# A minibinder against a Microbacteriaceae glycolipid-binding protein

The target is a glycolipid-binding protein from Microbacteriaceae.

Target sequence: MGFEVAFFAESSGGHRMTGHTTAVEGSSSWSTGYDVALESTWATRSVRATTLGPGGLARLVLIRRSESSWSVNGDVRADLDGCVDADLESSAVTNTLPIHRLDFTPGEPVDVPAAFVRAEDLRVERLEQTYTLVGETCQGIVFHYESSTFGFECELRYDVTGLIVDYPGIAVRHS

Starting binder: DEEEFYLFKRPPPRKYRPPSDDDDDLDDEERRRLELEAFLLILEAAAPRMSPEQYEKLLKIMIEYFEEQQQ

Predicted starting complex, target first:
Amino acid sequence: MGFEVAFFAESSGGHRMTGHTTAVEGSSSWSTGYDVALESTWATRSVRATTLGPGGLARLVLIRRSESSWSVNGDVRADLDGCVDADLESSAVTNTLPIHRLDFTPGEPVDVPAAFVRAEDLRVERLEQTYTLVGETCQGIVFHYESSTFGFECELRYDVTGLIVDYPGIAVRHS
Amino acid sequence: DEEEFYLFKRPPPRKYRPPSDDDDDLDDEERRRLELEAFLLILEAAAPRMSPEQYEKLLKIMIEYFEEQQQ
Repeated sequence: MGFEVAFFAESSGGHRMTGHTTAVEGSSSWSTGYDVALESTWATRSVRATTLGPGGLARLVLIRRSESSWSVNGDVRADLDGCVDADLESSAVTNTLPIHRLDFTPGEPVDVPAAFVRAEDLRVERLEQTYTLVGETCQGIVFHYESSTFGFECELRYDVTGLIVDYPGIAVRHS
Repeated sequence: DEEEFYLFKRPPPRKYRPPSDDDDDLDDEERRRLELEAFLLILEAAAPRMSPEQYEKLLKIMIEYFEEQQQ
């Protein structure tokens, strides 16, 4: 069980998403503060995060150096080439980023690989995933989400502005 | 200029749910202690970023959670 607080800000040069999440599951616990800087296109510019987890304190500086190149704590990571979005295990709201950045045709899957950041130790790894627009209503937007890594899939629910409301089994927005 | 605030409850903390039969042996009292420590950490970390109204909302939700656990 845990809680996340998230803050969104707009600026003339882009968007910024900051927040803090704590979680306890079984004997594991972690506490993560994050700061995601976004270009006006919603492409990830950088992630700064700090986690206190089972292995102690960890810190991350994740930078997208060009449209396709990434560095993790100063080290170039070629396995992340082609990713545009960061996807934080510690944040339910980062699944909002592709929704704002990309155009979707209902029923057509879109491959959206991401730089995935683990919550407990801030390790970064490539995530293969797809988003498929299911439909839009006056009450919100529904996407079918698949991660090919472990066969995980669900339906993500967004409000009419494209902000996540319900990530089944992961997070539910309270306000 | 505007900053929007959002609050989430996270029943499972991870993006992927592991095969989980091994995780539920923790004593209820120990789990509650860990959860309280984690909640105090988020309050301390987030408090400088919140208005008094936002802080009160978070605190209320946390208190309701702990009251439900004591049934």

All structures and outcomes described here are computed predictions of the binding interface, not measurements.

## The first helix and the long loop

The first mutant is Ala38Gly. Binder Ala38, in the first helix, only grazes target Thr22 and Val24. Predicted affinity is essentially unchanged, and the starting design remains the incumbent. Glycine still brushes Thr22, so the methyl group probably contributes little.

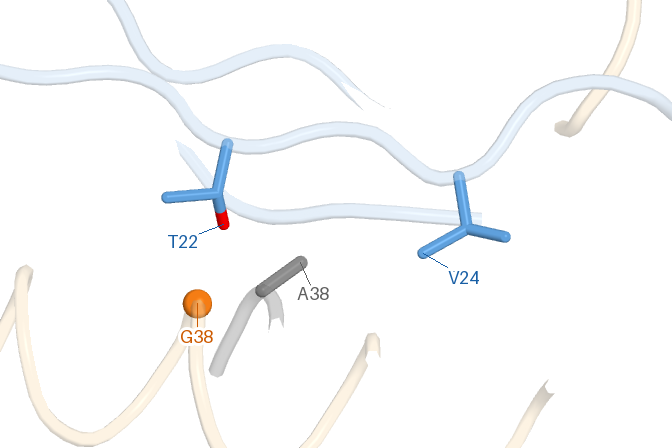
Ala38Gly beside target Thr22 and Val24, with the old side chain gray, the new one orange and target residues blue. Only one of the repeated predictions is pictured each time, with dashes for its possible hydrogen bonds; the text counts only contacts that most of the models share.

Arg17Asn changes a binder loop residue with no lasting target contact. It is predicted to be tolerated, but is not kept. Asparagine finds no partner either. Nearby, binder Arg14 loses its salt bridge to target Glu120 at no apparent cost.

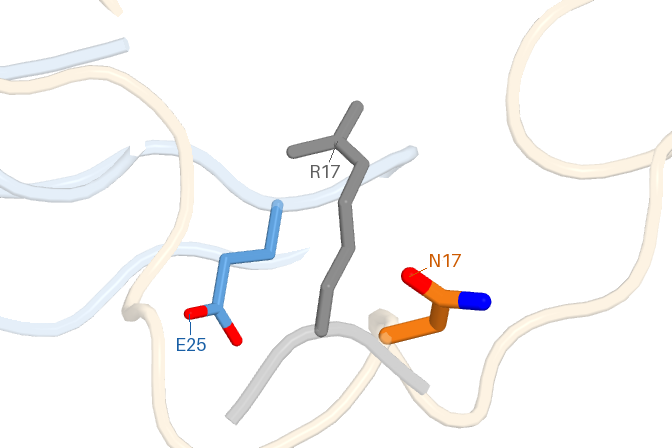
Arg17Asn near target Glu25.

## The strand and its flanking contacts

In Phe8Glu + Leu41Trp, the binder's Phe8 pairs its backbone with target Glu4 and lies against Val93, Ile164 and Ala171 to Arg173, while its Leu41 skims target Ser31. The model sees about the same affinity, and the incumbent stands. Binder Glu8 leaves the hydrophobic patch and sits near the like-charged target Glu4, whereas Trp41 spreads over target His20, Thr22, Ser31 and Thr32. A gain on the helix may offset a loss on the strand.

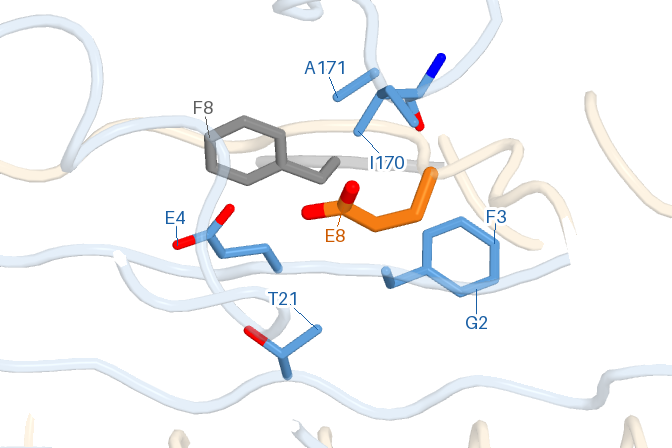
Phe8Glu near target Phe3, Glu4 and Ala171, with the old binder laid onto the new pose.

Next comes Leu7Glu + Arg49Ile. Binder Leu7 makes backbone hydrogen bonds to target His174 and Ser175, and binder Arg49 rests on target Phe7 and hydrogen-bonds to Thr18. Predicted affinity falls, so both mutations are dropped. The backbone of binder Glu7 pairs with target Val172 instead, suggesting a slipped strand, and Ile49 cannot supply arginine's hydrogen bond. Either change could be responsible.

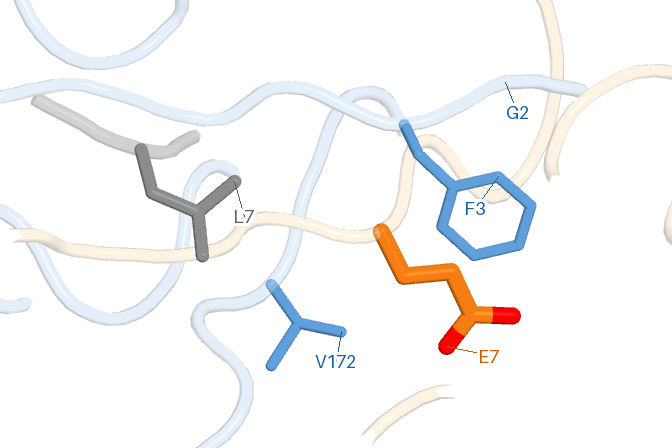
Leu7Glu near target Gly2, Phe3 and Val172, with the old binder laid onto the new pose.

Lys15Ala + Leu58Phe replaces a binder loop lysine that engages target Asp87, Asn95 and Tyr167, and a second-helix leucine that touches target Val5. The pair is predicted to be tolerated and is not adopted. Phenylalanine keeps the Val5 contact, while alanine loses all of lysine's partners, including the Asp87 salt bridge. That bridge may be worth little, as is common for charges near solvent.

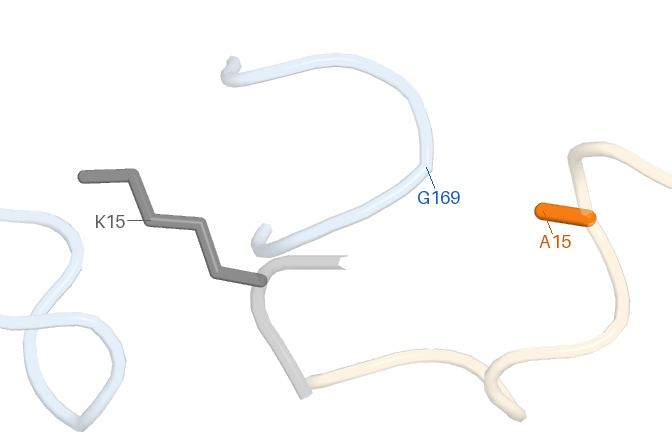
Lys15Ala near target Gly169, with the old binder laid onto the new pose.

Leu34Arg alters a binder helix residue lying against target Val24. Predicted affinity holds steady, leaving the incumbent in place. Arginine also touches Val24, probably because its aliphatic stem can stand in for leucine.

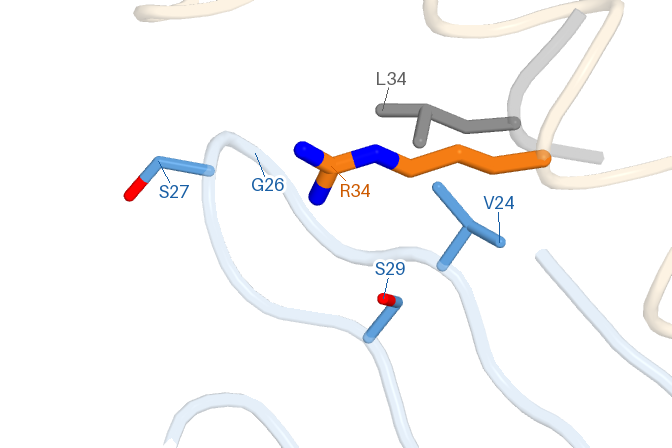
Leu34Arg beside target Val24, Gly26, Ser27 and Ser29.

## The patch around target Val93 and Ile164

Phe8Asp removes the binder ring that covers target Val93 and Ile164. This mutant is predicted to bind more weakly and is discarded. Aspartate preserves the backbone pairing with target Glu4, but brings a negative charge close to it and packs only on Ala171. Lost hydrophobic burial and repulsion are the likely costs, which the tryptophan may have masked in the earlier glutamate mutant.

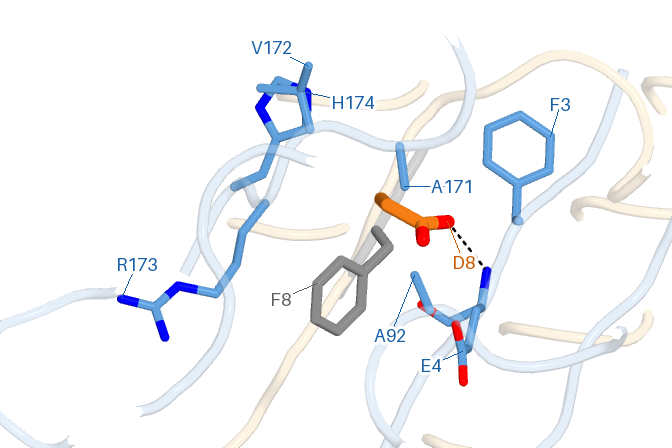
Phe8Asp among target Glu4, Ala171, Val172 and Arg173.

Phe8His + Lys57Val replaces the same ring, along with a binder lysine that scarcely reaches target Ser175. The combination is predicted to be damaging and is set aside. Histidine hydrogen-bonds to target Glu4, but its backbone now pairs with Gly2, and it misses Val93 and Ile164. Valine makes no stable contact. The uncovered patch is the likelier cause, although the mutations are not separated.

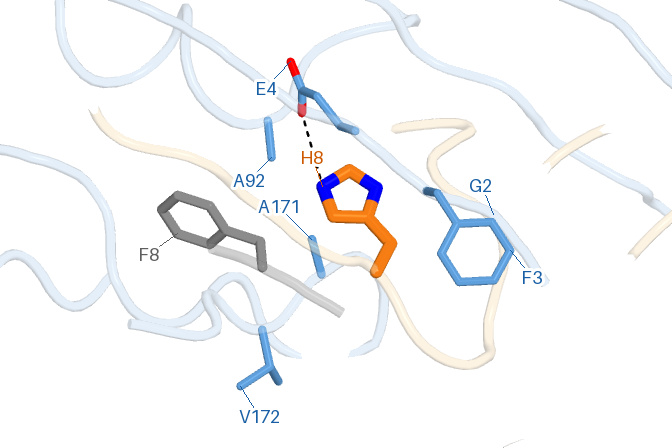
Phe8His near target Gly2, Glu4 and Ala171, with the old binder laid onto the new pose.

Phe8Tyr + Lys9Phe changes that ring and its neighbor, binder Lys9, which lies on target Met1 and Phe3 and pairs its backbone with Val172. Predicted affinity rises, and this mutant becomes the incumbent. Tyrosine keeps Val93 and Ile164 covered and adds a hydrogen bond to the Ile164 backbone. Binder Phe9 retains the strand pairing and packs on target Phe3 and His174. Both the added bond and the aromatic packing plausibly help.

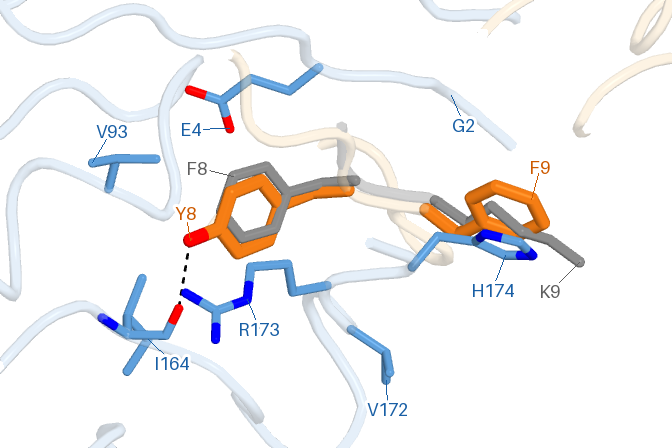
Phe8Tyr + Lys9Phe among target Glu4, Val93, Ile164, Val172 and His174.

## The sheet face around target Val5

In Phe5Gln + Ala46Leu, binder Phe5 lies on target Val5 and Phe7, which binder Ala46 only just reaches. By the model, binding is no more or less likely, and neither mutation is kept. Glutamine touches the same residues, and leucine packs on both as well as target His20. Better filling by leucine may balance the loss of the aromatic ring.

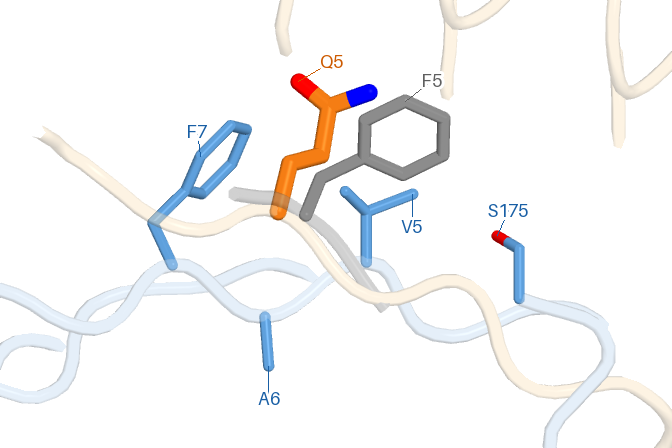
Phe5Gln beside target Val5, Ala6 and Phe7.

Ile42Tyr alters a binder helix residue nestled among target Phe3, Val5, His20, Thr21 and Thr22. Predicted affinity falls sharply, and isoleucine stays. Tyrosine gains a hydrogen bond to the Val5 backbone but loses His20 and Thr21. The site appears to suit a compact, branched hydrocarbon better than a long ring with a polar tip.

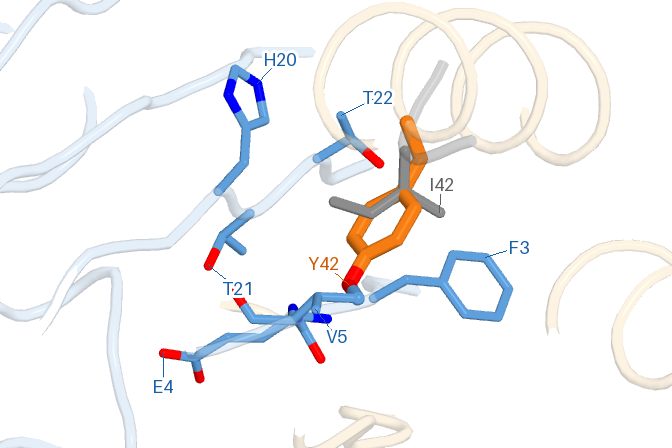
Ile42Tyr among target Phe3, Val5, His20, Thr21 and Thr22.

## Loop, helix and strand positions

Tyr16His replaces a binder loop tyrosine that hydrogen-bonds to target Asp87, Asn95 and Tyr145 and packs against residues including Phe116, Phe150 and Phe152. The mutant is predicted to bind more tightly and takes over as incumbent. Histidine has no persistent target contact, although binder Pro11 now meets target Gly169 and Ile170. The contacts do not readily explain the gain.

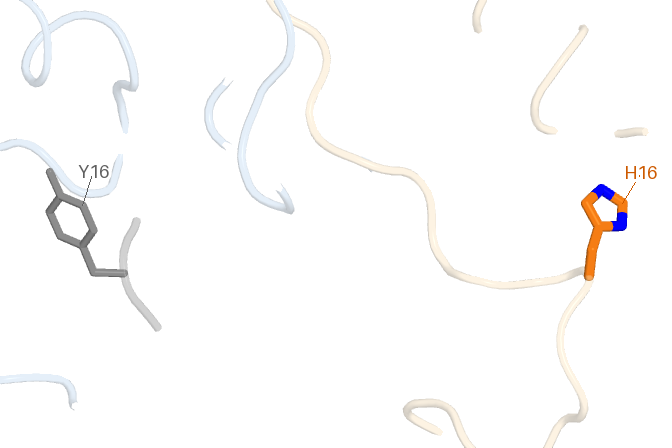
Tyr16His, with the old binder laid onto the new pose and no target residue close enough to draw.

Asp25Ser + Ile42Asn combines a change at a binder loop position that has no regular target partner with another substitution of the isoleucine on target Phe3 and Val5. The model finds this mutant less likely to bind, and it is dropped. Serine remains unengaged. Asparagine hydrogen-bonds to the backbone of target Phe3 and His20 but gives up packing on Val5 and Thr21. As with tyrosine, polar bonds seem a poor exchange for isoleucine's fit.

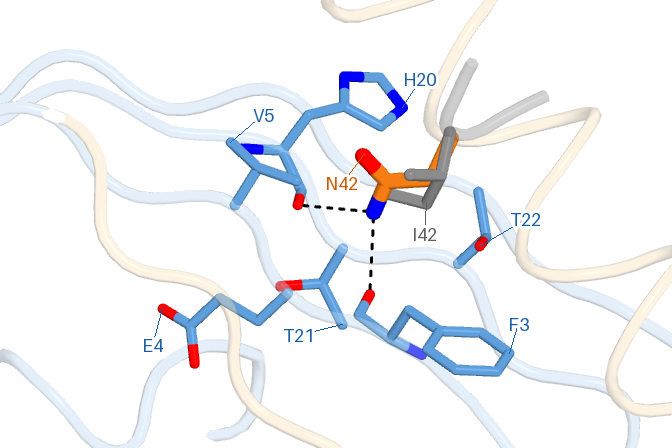
Ile42Asn among target Phe3, Val5, His20 and Thr22.

In Tyr8His + Glu35Lys, binder Tyr8 covers the target's Val93 and Ile164 patch, and binder Glu35 touches target Met1 and Val24. The predicted loss of affinity is large, so the incumbent is retained. Histidine keeps only the backbone pairing with target Glu4, and lysine keeps Met1 but loses Val24. The charge reversal may contribute, but both histidine mutants at position 8 point to the exposed patch.

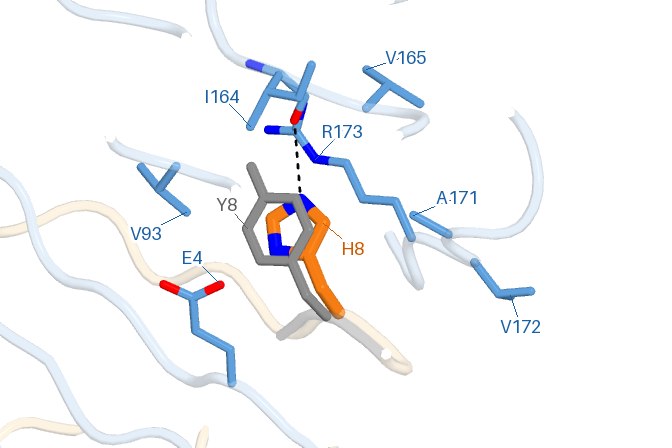
Tyr8His near target Glu4, Val93, Ile164 and Arg173.

Glu2Tyr + Ala46Met changes two binder residues that make no consistent target contact in the incumbent. The pair is predicted to be advantageous and is carried forward. Tyrosine stays clear of the target, while methionine packs on target Val5 and Phe7. Filling this hydrophobic gap is the likelier explanation, though unproven: leucine reached the same residues with no net gain when paired with Phe5Gln.

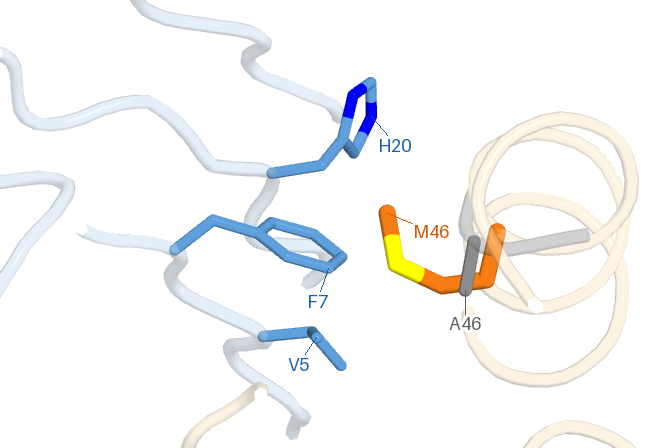
Ala46Met beside target Val5, Phe7 and His20.

## What the target wants from a binder

The best design carries Glu2Tyr + Phe8Tyr + Lys9Phe + Tyr16His + Ala46Met. It is predicted to bind far more tightly than the starting binder, and its interface is modelled with confidence.

Final binder: DYEEFYLYFRPPPRKHRPPSDDDDDLDDEERRRLELEAFLLILEAMAPRMSPEQYEKLLKIMIEYFEEQQQ

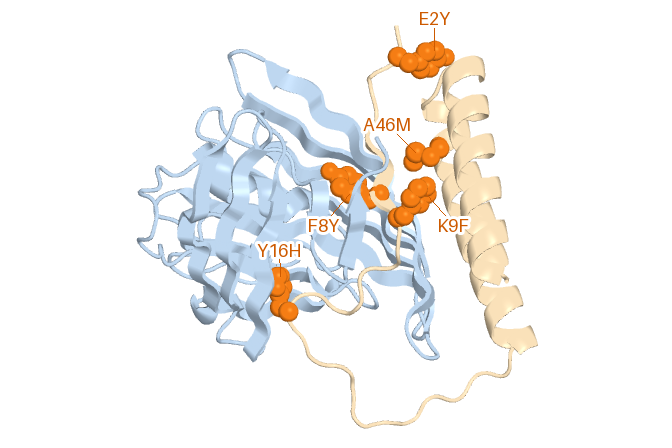
The final complex, with the target pale blue, the binder pale orange and side chains that differ from the start as orange spheres.

The predictions favor a binder whose residues 6 to 10 pair through their backbone with two target segments, Gly2 to Ala6 and Val172 to His174. Binder position 8 needs a large aromatic ring over target Val93 and Ile164. The best design pairs tyrosine there with phenylalanine at 9, against target Phe3 and His174.

On the binder's first helix, the model prefers isoleucine at 42 and appears to welcome methionine at 46, over target Val5 and Phe7. Binder Arg49 is worth retaining for its contacts with target Thr18 and Phe7, although it is never varied alone. Binder positions 15, 17, 34 and 38 look permissive, and the many contacts of Tyr16 are dispensable.

The predictions argue against acids or histidine at binder position 8, bulky or polar replacements at 42, and changes that shift the strand pairing. At both 8 and 42, a new hydrogen bond does not appear to repay lost hydrophobic packing.